Designing a minibinder against WhiB7

The binder covers a mostly helical surface of WhiB7, a probable transcriptional regulator from Mycobacterium tuberculosis, where aromatic rings and prolines lie among charged side chains. All structures and effects described here are model-based predictions, untested by experiment.

Target sequence: MSVLTVPRQTPRQRLPVLPCHVGDPDLWFADTPAGLEVAKTLCVSCPIRRQCLAAALQRAEPWGVWGGEIFDQGSIVSHKRPRGRPRKDAVA

Starting binder, 68 residues with two helices: SNMTLAEIEREIARLKAMAKAEGEEGQRKITAAGAAGGSLDEIAEIRKISMVIMRPIYADVRRLKALQ

Co-folded model of the target and the binder:
């Protein structure tokens, strides 16, 4: 009986490690500008950064860091303080 | 019913632990896909599934923080 197994091909690329999965996910959803900037910096090296960003734009993500960008109601915003909350009776 | 501050903090901690666990599980799947020669698009799809799980968790965290 011949050897029937073929060794698994080792990946030629570095194994993909997503910073938002291995790190503290709290940073990607931080309520402080400092936390959001840390998450943005970590996303720079993400192997799916472009795909993640494109999908987040398509979904109009309301908040958080996606693909290295801070989102606010579907739009990419620069680093800034969190906006005030809507009033209880005035929520649009 | 009204939650105490201690109850709110406990629930936030529970939710963050859930999100952390989902992130770790998603990364295990992503690592396995990469080792099997998976494309970046396949990896992005696994990430998207993790996002469907994590986003409502952090929506709840945000809501609870607003009660404090």
């Amino acid at each position: 009986m011949s050897v029937l197994t073929v060794p698994r091909q080792t990946p030629r690329q570095r194994l993909p490690v997503l910073p938002c999965h291995v790190g503290d996910p709290d940073l990607w959803f931080a309520d402080t500008p400092a936390g959001l900037e840390v998450a943005k910096t970590l996303c720079v090296s993400c192997p799916i950064r472009r795909q993640c960003l494109a999908a987040a734009l398509q979904r109009a993500e309301p908040w958080g860091v996606w693909g290295g960008e801070i989102f606010d109601q579907g739009s990419i915003v620069s680093h800034k303080r969190p906006r005030g909350r809507p009033r209880k009776d005035a929520v649009a | 019913s009204n939650m105490t501050l201690a109850e709110i903090e406990r629930e936030i901690a529970r939710l963050k632990a859930m999100a952390k666990a989902e992130g770790e599980e998603g990364q295990r799947k992503i690592t396995a896909a990469g080792a099997a020669g998976g494309s970046l698009d396949e990896i992005a799809e696994i990430r998207k599934i993790s996002m469907v799980i994590m986003r409502p968790i952090y929506a709840d965290v945000r809501r609870l923080k607003a009660l404090q």

Round 1 makes Y58M in the binder's second helix, where Tyr58 touches the target's Pro25, Asp26, Phe29 and Trp63 and hydrogen-bonds to Asp26's backbone. Does this hurt binding?

No, it is predicted to help, and is kept. Met58 retains all but Trp63 and the hydrogen bond, and binder Lys65 switches its salt bridge from target Asp31 to Asp26. These contacts do not clearly explain the gain.

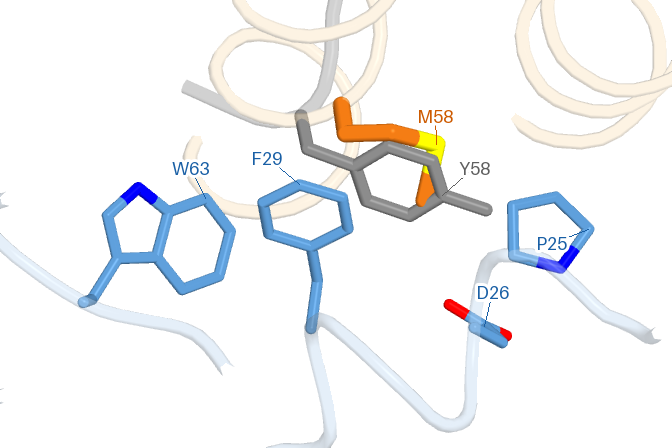
Y58M beside Pro25, Asp26, Phe29 and Trp63, with the old side chain gray, the new orange and target residues blue. Here and below, any dashes link polar atoms that lie close in one sampled model; some don't hold up in repeat predictions, and the text doesn't count them.

Round 2 tries I30D in the first helix, where Ile30 rests against target Pro16 and Leu18. Which binds more strongly, this variant or the best design so far?

The best design so far, by a large predicted margin. The variant cannot be placed reliably, probably because a charge suits this nonpolar patch poorly.

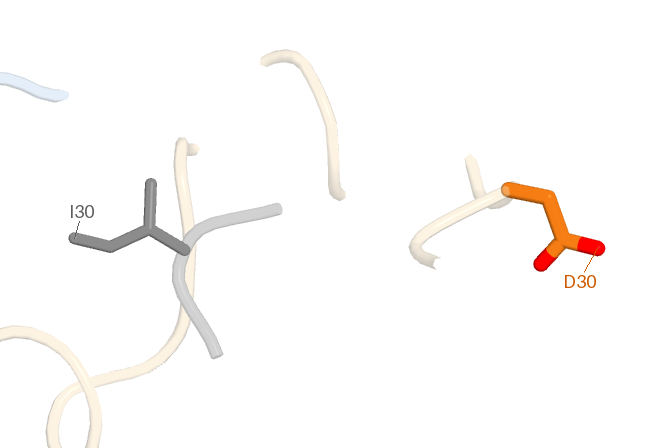
I30D, with the old binder overlaid on the new pose and no target residue close enough to draw.

Round 3 pairs K48Y and R62L in the second helix. Lys48 sits near the target's like-charged Arg59, and Arg62 touches its Trp63. Tighter, looser or the same?

Looser, in the prediction. Tyr48 hydrogen-bonds to target Arg59 and Glu61, and Leu62 meets target Asp31 and Trp63. The contacts leave the loss unexplained, and neither mutation can be blamed alone.

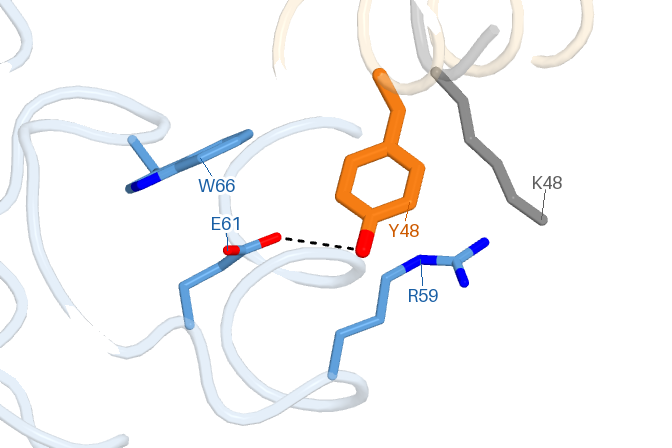
K48Y with target Arg59, Glu61 and Trp66.

Round 4 makes K20F in the first helix, where Lys20 grazes target Val22, Gly23 and Pro25. Does binding suffer?

Yes, predicted binding suffers greatly. Phe20 lies against Pro25, but binder Lys16 and Ile43 lose their packing with target Asp26 and Ile48, respectively. The bulky ring may shift how the binder sits.

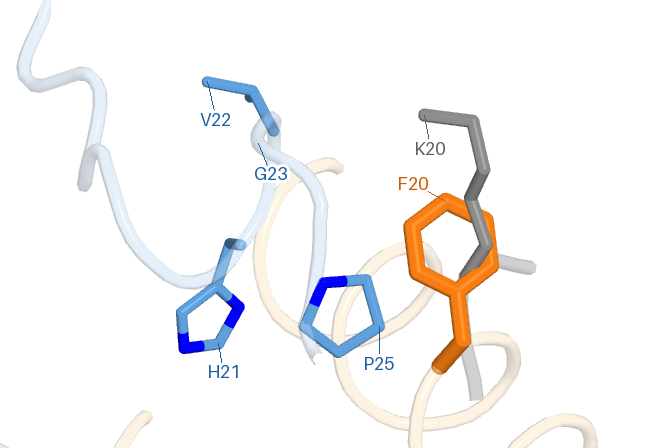
K20F with target His21, Val22, Gly23 and Pro25.

Round 5 combines G26S and I30H in the first helix. Gly26 brushes the target's His21, while Ile30 covers its Pro16 and Leu18. How does this rank against the best design so far?

Far lower in predicted binding, with no dependable placement. Together with I30D, this suggests position 30 prefers a nonpolar side chain, although G26S may contribute.

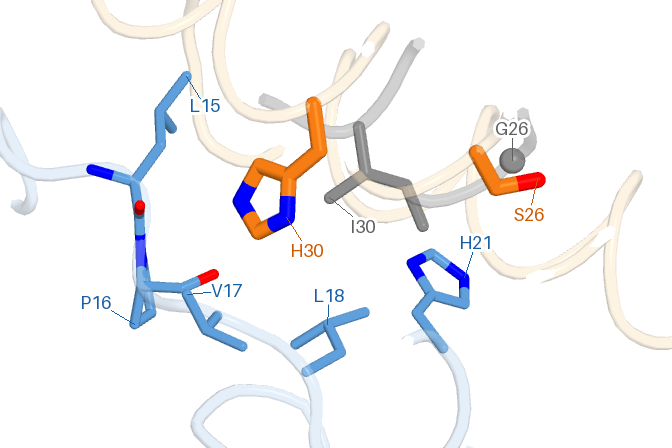
I30H and G26S with target Pro16, Leu18 and His21.

Round 6 makes G23M and R47S, one in each helix. Gly23's backbone hydrogen-bonds to target His21, and Arg47 touches target Leu18, Ile48 and Cys52. What is the verdict?

Tighter, as modelled, and both are kept. Met23 preserves the backbone bond and adds packing against the target's His21, Val22 and Pro25, while Ser47 hydrogen-bonds to His21. The pair probably fits better around that histidine, but their shares cannot be separated.

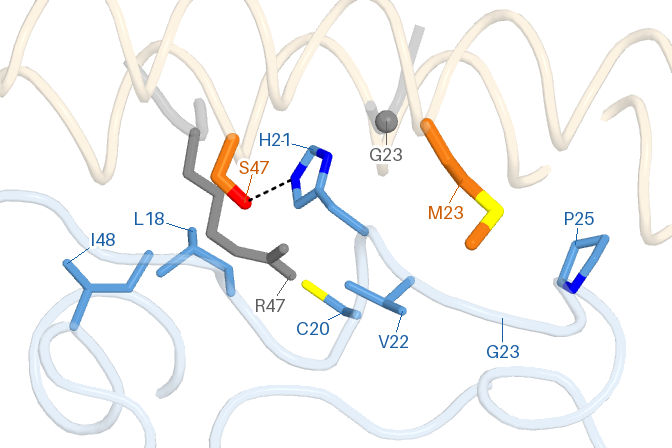
R47S and G23M with target Leu18, His21, Val22, Pro25 and Ile48.

Round 7 tries K16H and D41S. First-helix Lys16 forms salt bridges with target Asp24 and Asp26, and second-helix Asp41 just reaches target Gln51. Is there a cost to binding?

No, the pair is predicted to be essentially neutral, and is not kept. His16 hydrogen-bonds to both aspartates, perhaps compensating for the salt bridges, and Ser41 still skims Gln51.

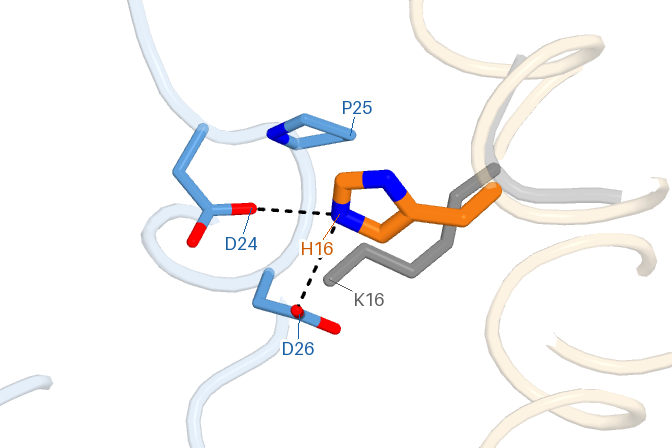
K16H with target Asp24, Pro25 and Asp26.

Round 8 joins G38A, in a loop without lasting target contact, to M58Y. Met58 now touches target Pro25, Asp26, Phe29 and Trp63. Is the variant or the best design so far stronger?

Neither; their predicted binding looks equivalent, so nothing changes. Ala38 stays clear of the target, while Tyr58 gives up Pro25 and hydrogen-bonds to Asp26, possibly an even trade.

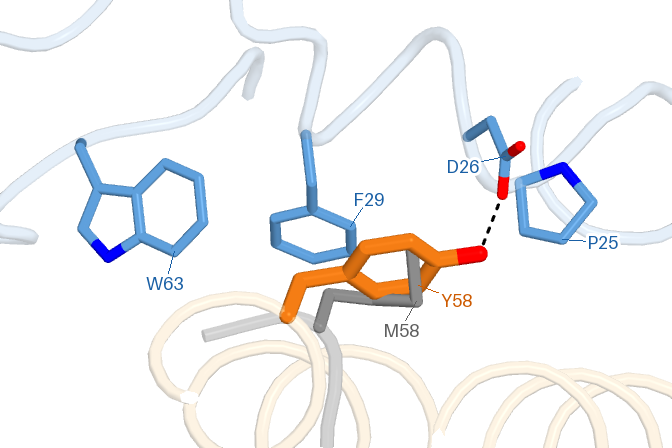
M58Y with target Pro25, Asp26, Phe29 and Trp63.

Round 9 makes T31S in the first helix, where Thr31 has no consistent target partner. Does binding tighten, loosen or hold?

It is expected to hold, and Thr31 stays. Ser31 touches target Leu15, a contact apparently too minor to matter.

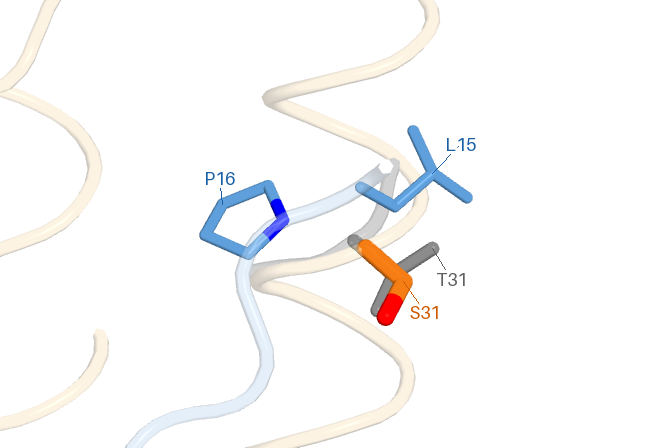
T31S with target Leu15 and Pro16.

Round 10 combines M58Y and A59D. Met58 lies on the target's Pro25, Asp26, Phe29 and Trp63, and Ala59 also touches Trp63. Does the pair hurt?

No, it improves predicted binding, and both are kept. Tyr58 hydrogen-bonds to the side chain and backbone of target Asp26, and Asp59 hydrogen-bonds to Trp63. Polar bonds added to aromatic packing may explain the gain. Round 8 hints that Asp59 matters, but neither mutation is tested alone here.

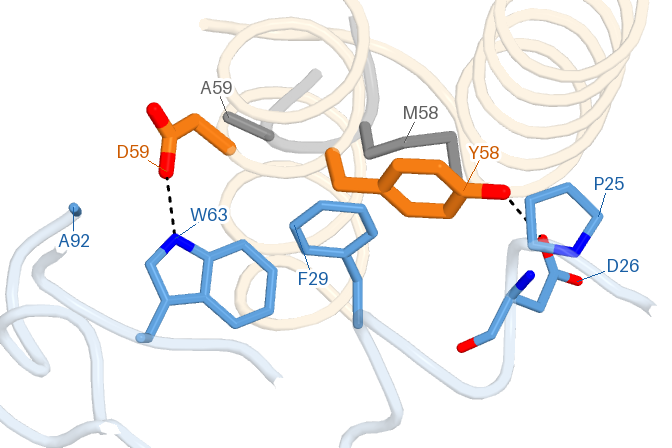
M58Y and A59D with target Pro25, Asp26, Phe29 and Trp63.

Round 11 makes S1W, at the binder's tip without regular target contact, and V52E, where second-helix Val52 leans on target Arg59. Which is stronger, the variant or the best design so far?

The best design so far is predicted to bind far more strongly. Trp1 finds no partner, Glu52 scarcely reaches Arg59, and binder Met51 loses target Trp28. An opposite charge may be a poor substitute for valine's packing, though S1W could share the blame.

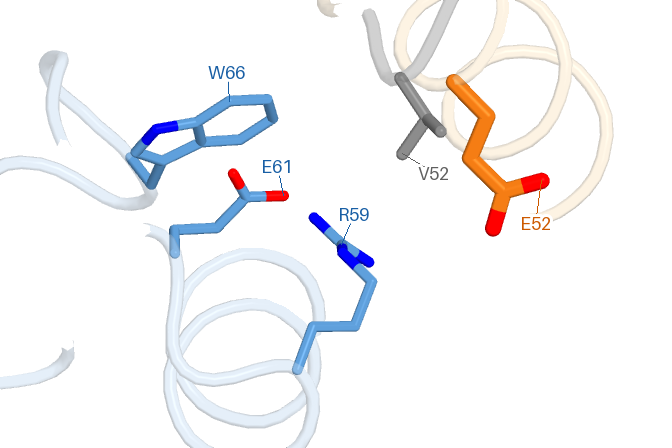
V52E with target Arg59, Glu61 and Trp66.

Round 12 tries P56F in the second helix, where Pro56 makes no persistent target contact. Tighter, looser or unchanged?

Tighter by computation, and it is kept. Phe56 also stays off the target, while binder Tyr58 gains contact with target Pro25. Proline interrupts a helix's backbone hydrogen bonds, so replacing it may steady this stretch.

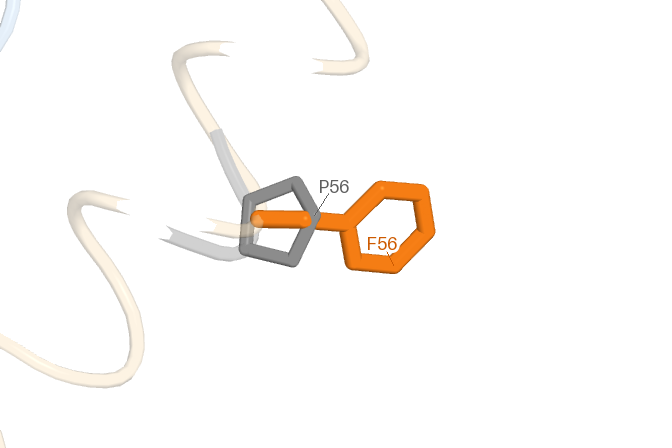
P56F, with no target residue near enough to draw.

Round 13 makes R62I, where the binder's Arg62 rests on target Trp63. Does this harm binding?

Yes, predicted binding weakens. Ile62 still touches Trp63, but binder Ile30, Leu40 and Ser50 lose contacts with target Leu18, Ile48 and His21, respectively. The cost may lie in those distant changes.

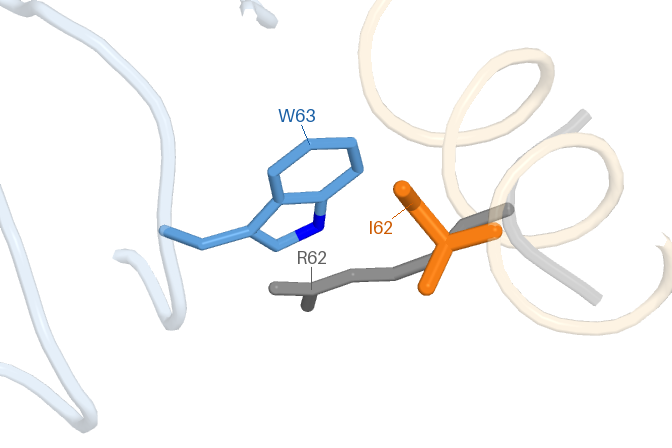
R62I with target Trp63.

Round 14 pairs A17R and K48R. First-helix Ala17 has no stable target contact, and Lys48 lies against target Arg59. Does the variant outrank the best design so far?

No, modelled binding looks equivalent, and neither mutation is kept. Arg17 gains no partner, and Arg48 still touches Arg59. Preserving the positive charge there probably changes little.

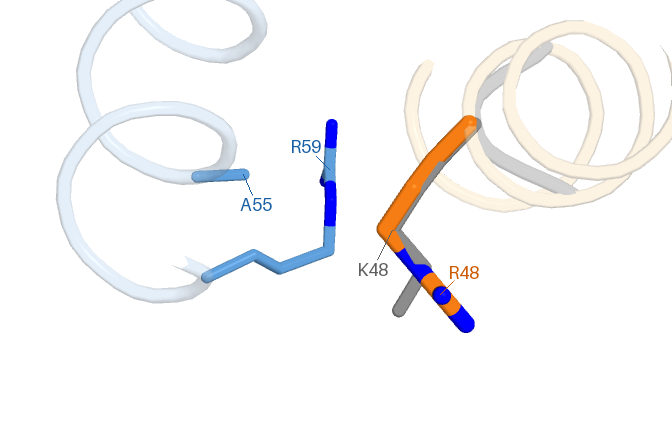
K48R with target Ala55 and Arg59.

Round 15 combines G34Y with R62I. First-helix Gly34 lightly meets target Pro16, and Arg62 touches target Trp63. What is the verdict on binding?

The same, as predicted, so the pair is dropped. Tyr34 spreads over the target's Arg12, Arg14, Leu15 and Pro16, while Ile62 touches its Trp63 and Arg83. Since R62I alone is unfavorable, the tyrosine's contacts plausibly offset it.

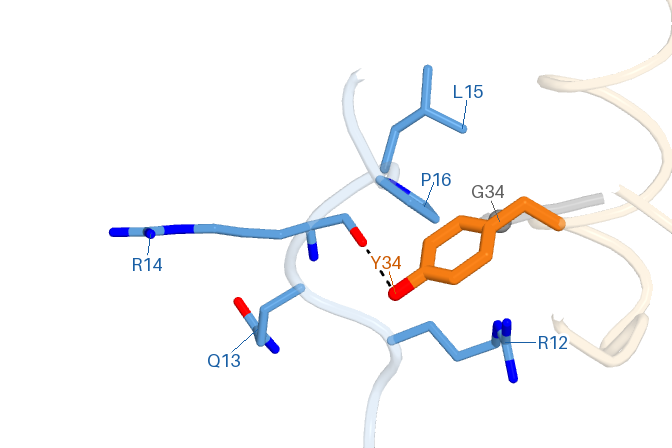
G34Y with target Arg12 through Pro16.

Round 16 makes I43M in the second helix, where Ile43 sits against target Pro16. Is binding any worse?

No, the predicted effect is neutral, and Ile43 stays. Met43 touches the same proline, suggesting that either nonpolar side chain serves.

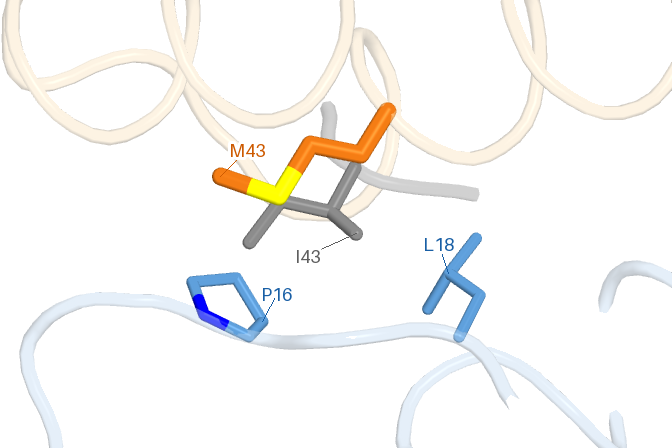
I43M with target Pro16 and Leu18.

The overall best design comes from round 12 and is predicted to bind far better than the start, with a confidently modelled interface. It carries G23M, R47S, P56F and A59D, with position 58 back to tyrosine.

Final sequence: SNMTLAEIEREIARLKAMAKAEMEEGQRKITAAGAAGGSLDEIAEISKISMVIMRFIYDDVRRLKALQ

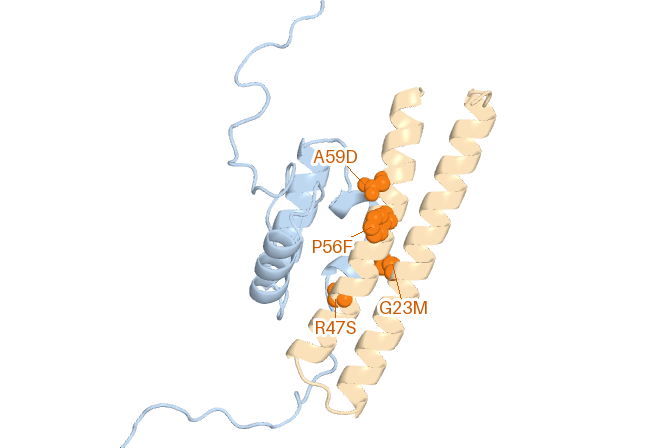
The final complex, with the target pale blue, the binder pale orange and side chains that differ from the start as orange spheres.

The predictions favor a binder that covers the target's aromatic patch of Trp28, Phe29, Trp63 and Trp66 using Met51, Met54, Arg55 and Tyr58, with methionine also workable at 58. They favor surrounding target His21 with the binder's nonpolar Met23 and Ile30 and polar Gln27 and Ser50, with a small serine at 47 accompanying Met23. Polar links complete the interface: binder Lys16 and Tyr58 to target Asp26, binder Arg55 to target Glu61, and binder Asp59 to target Trp63.

Along the binder's second helix, they prefer phenylalanine to proline at 56 and arginine to isoleucine at 62. They disfavor aspartate at 30 and phenylalanine at 20, and, less certainly because these come in pairs of mutations, histidine at 30 and glutamate at 52.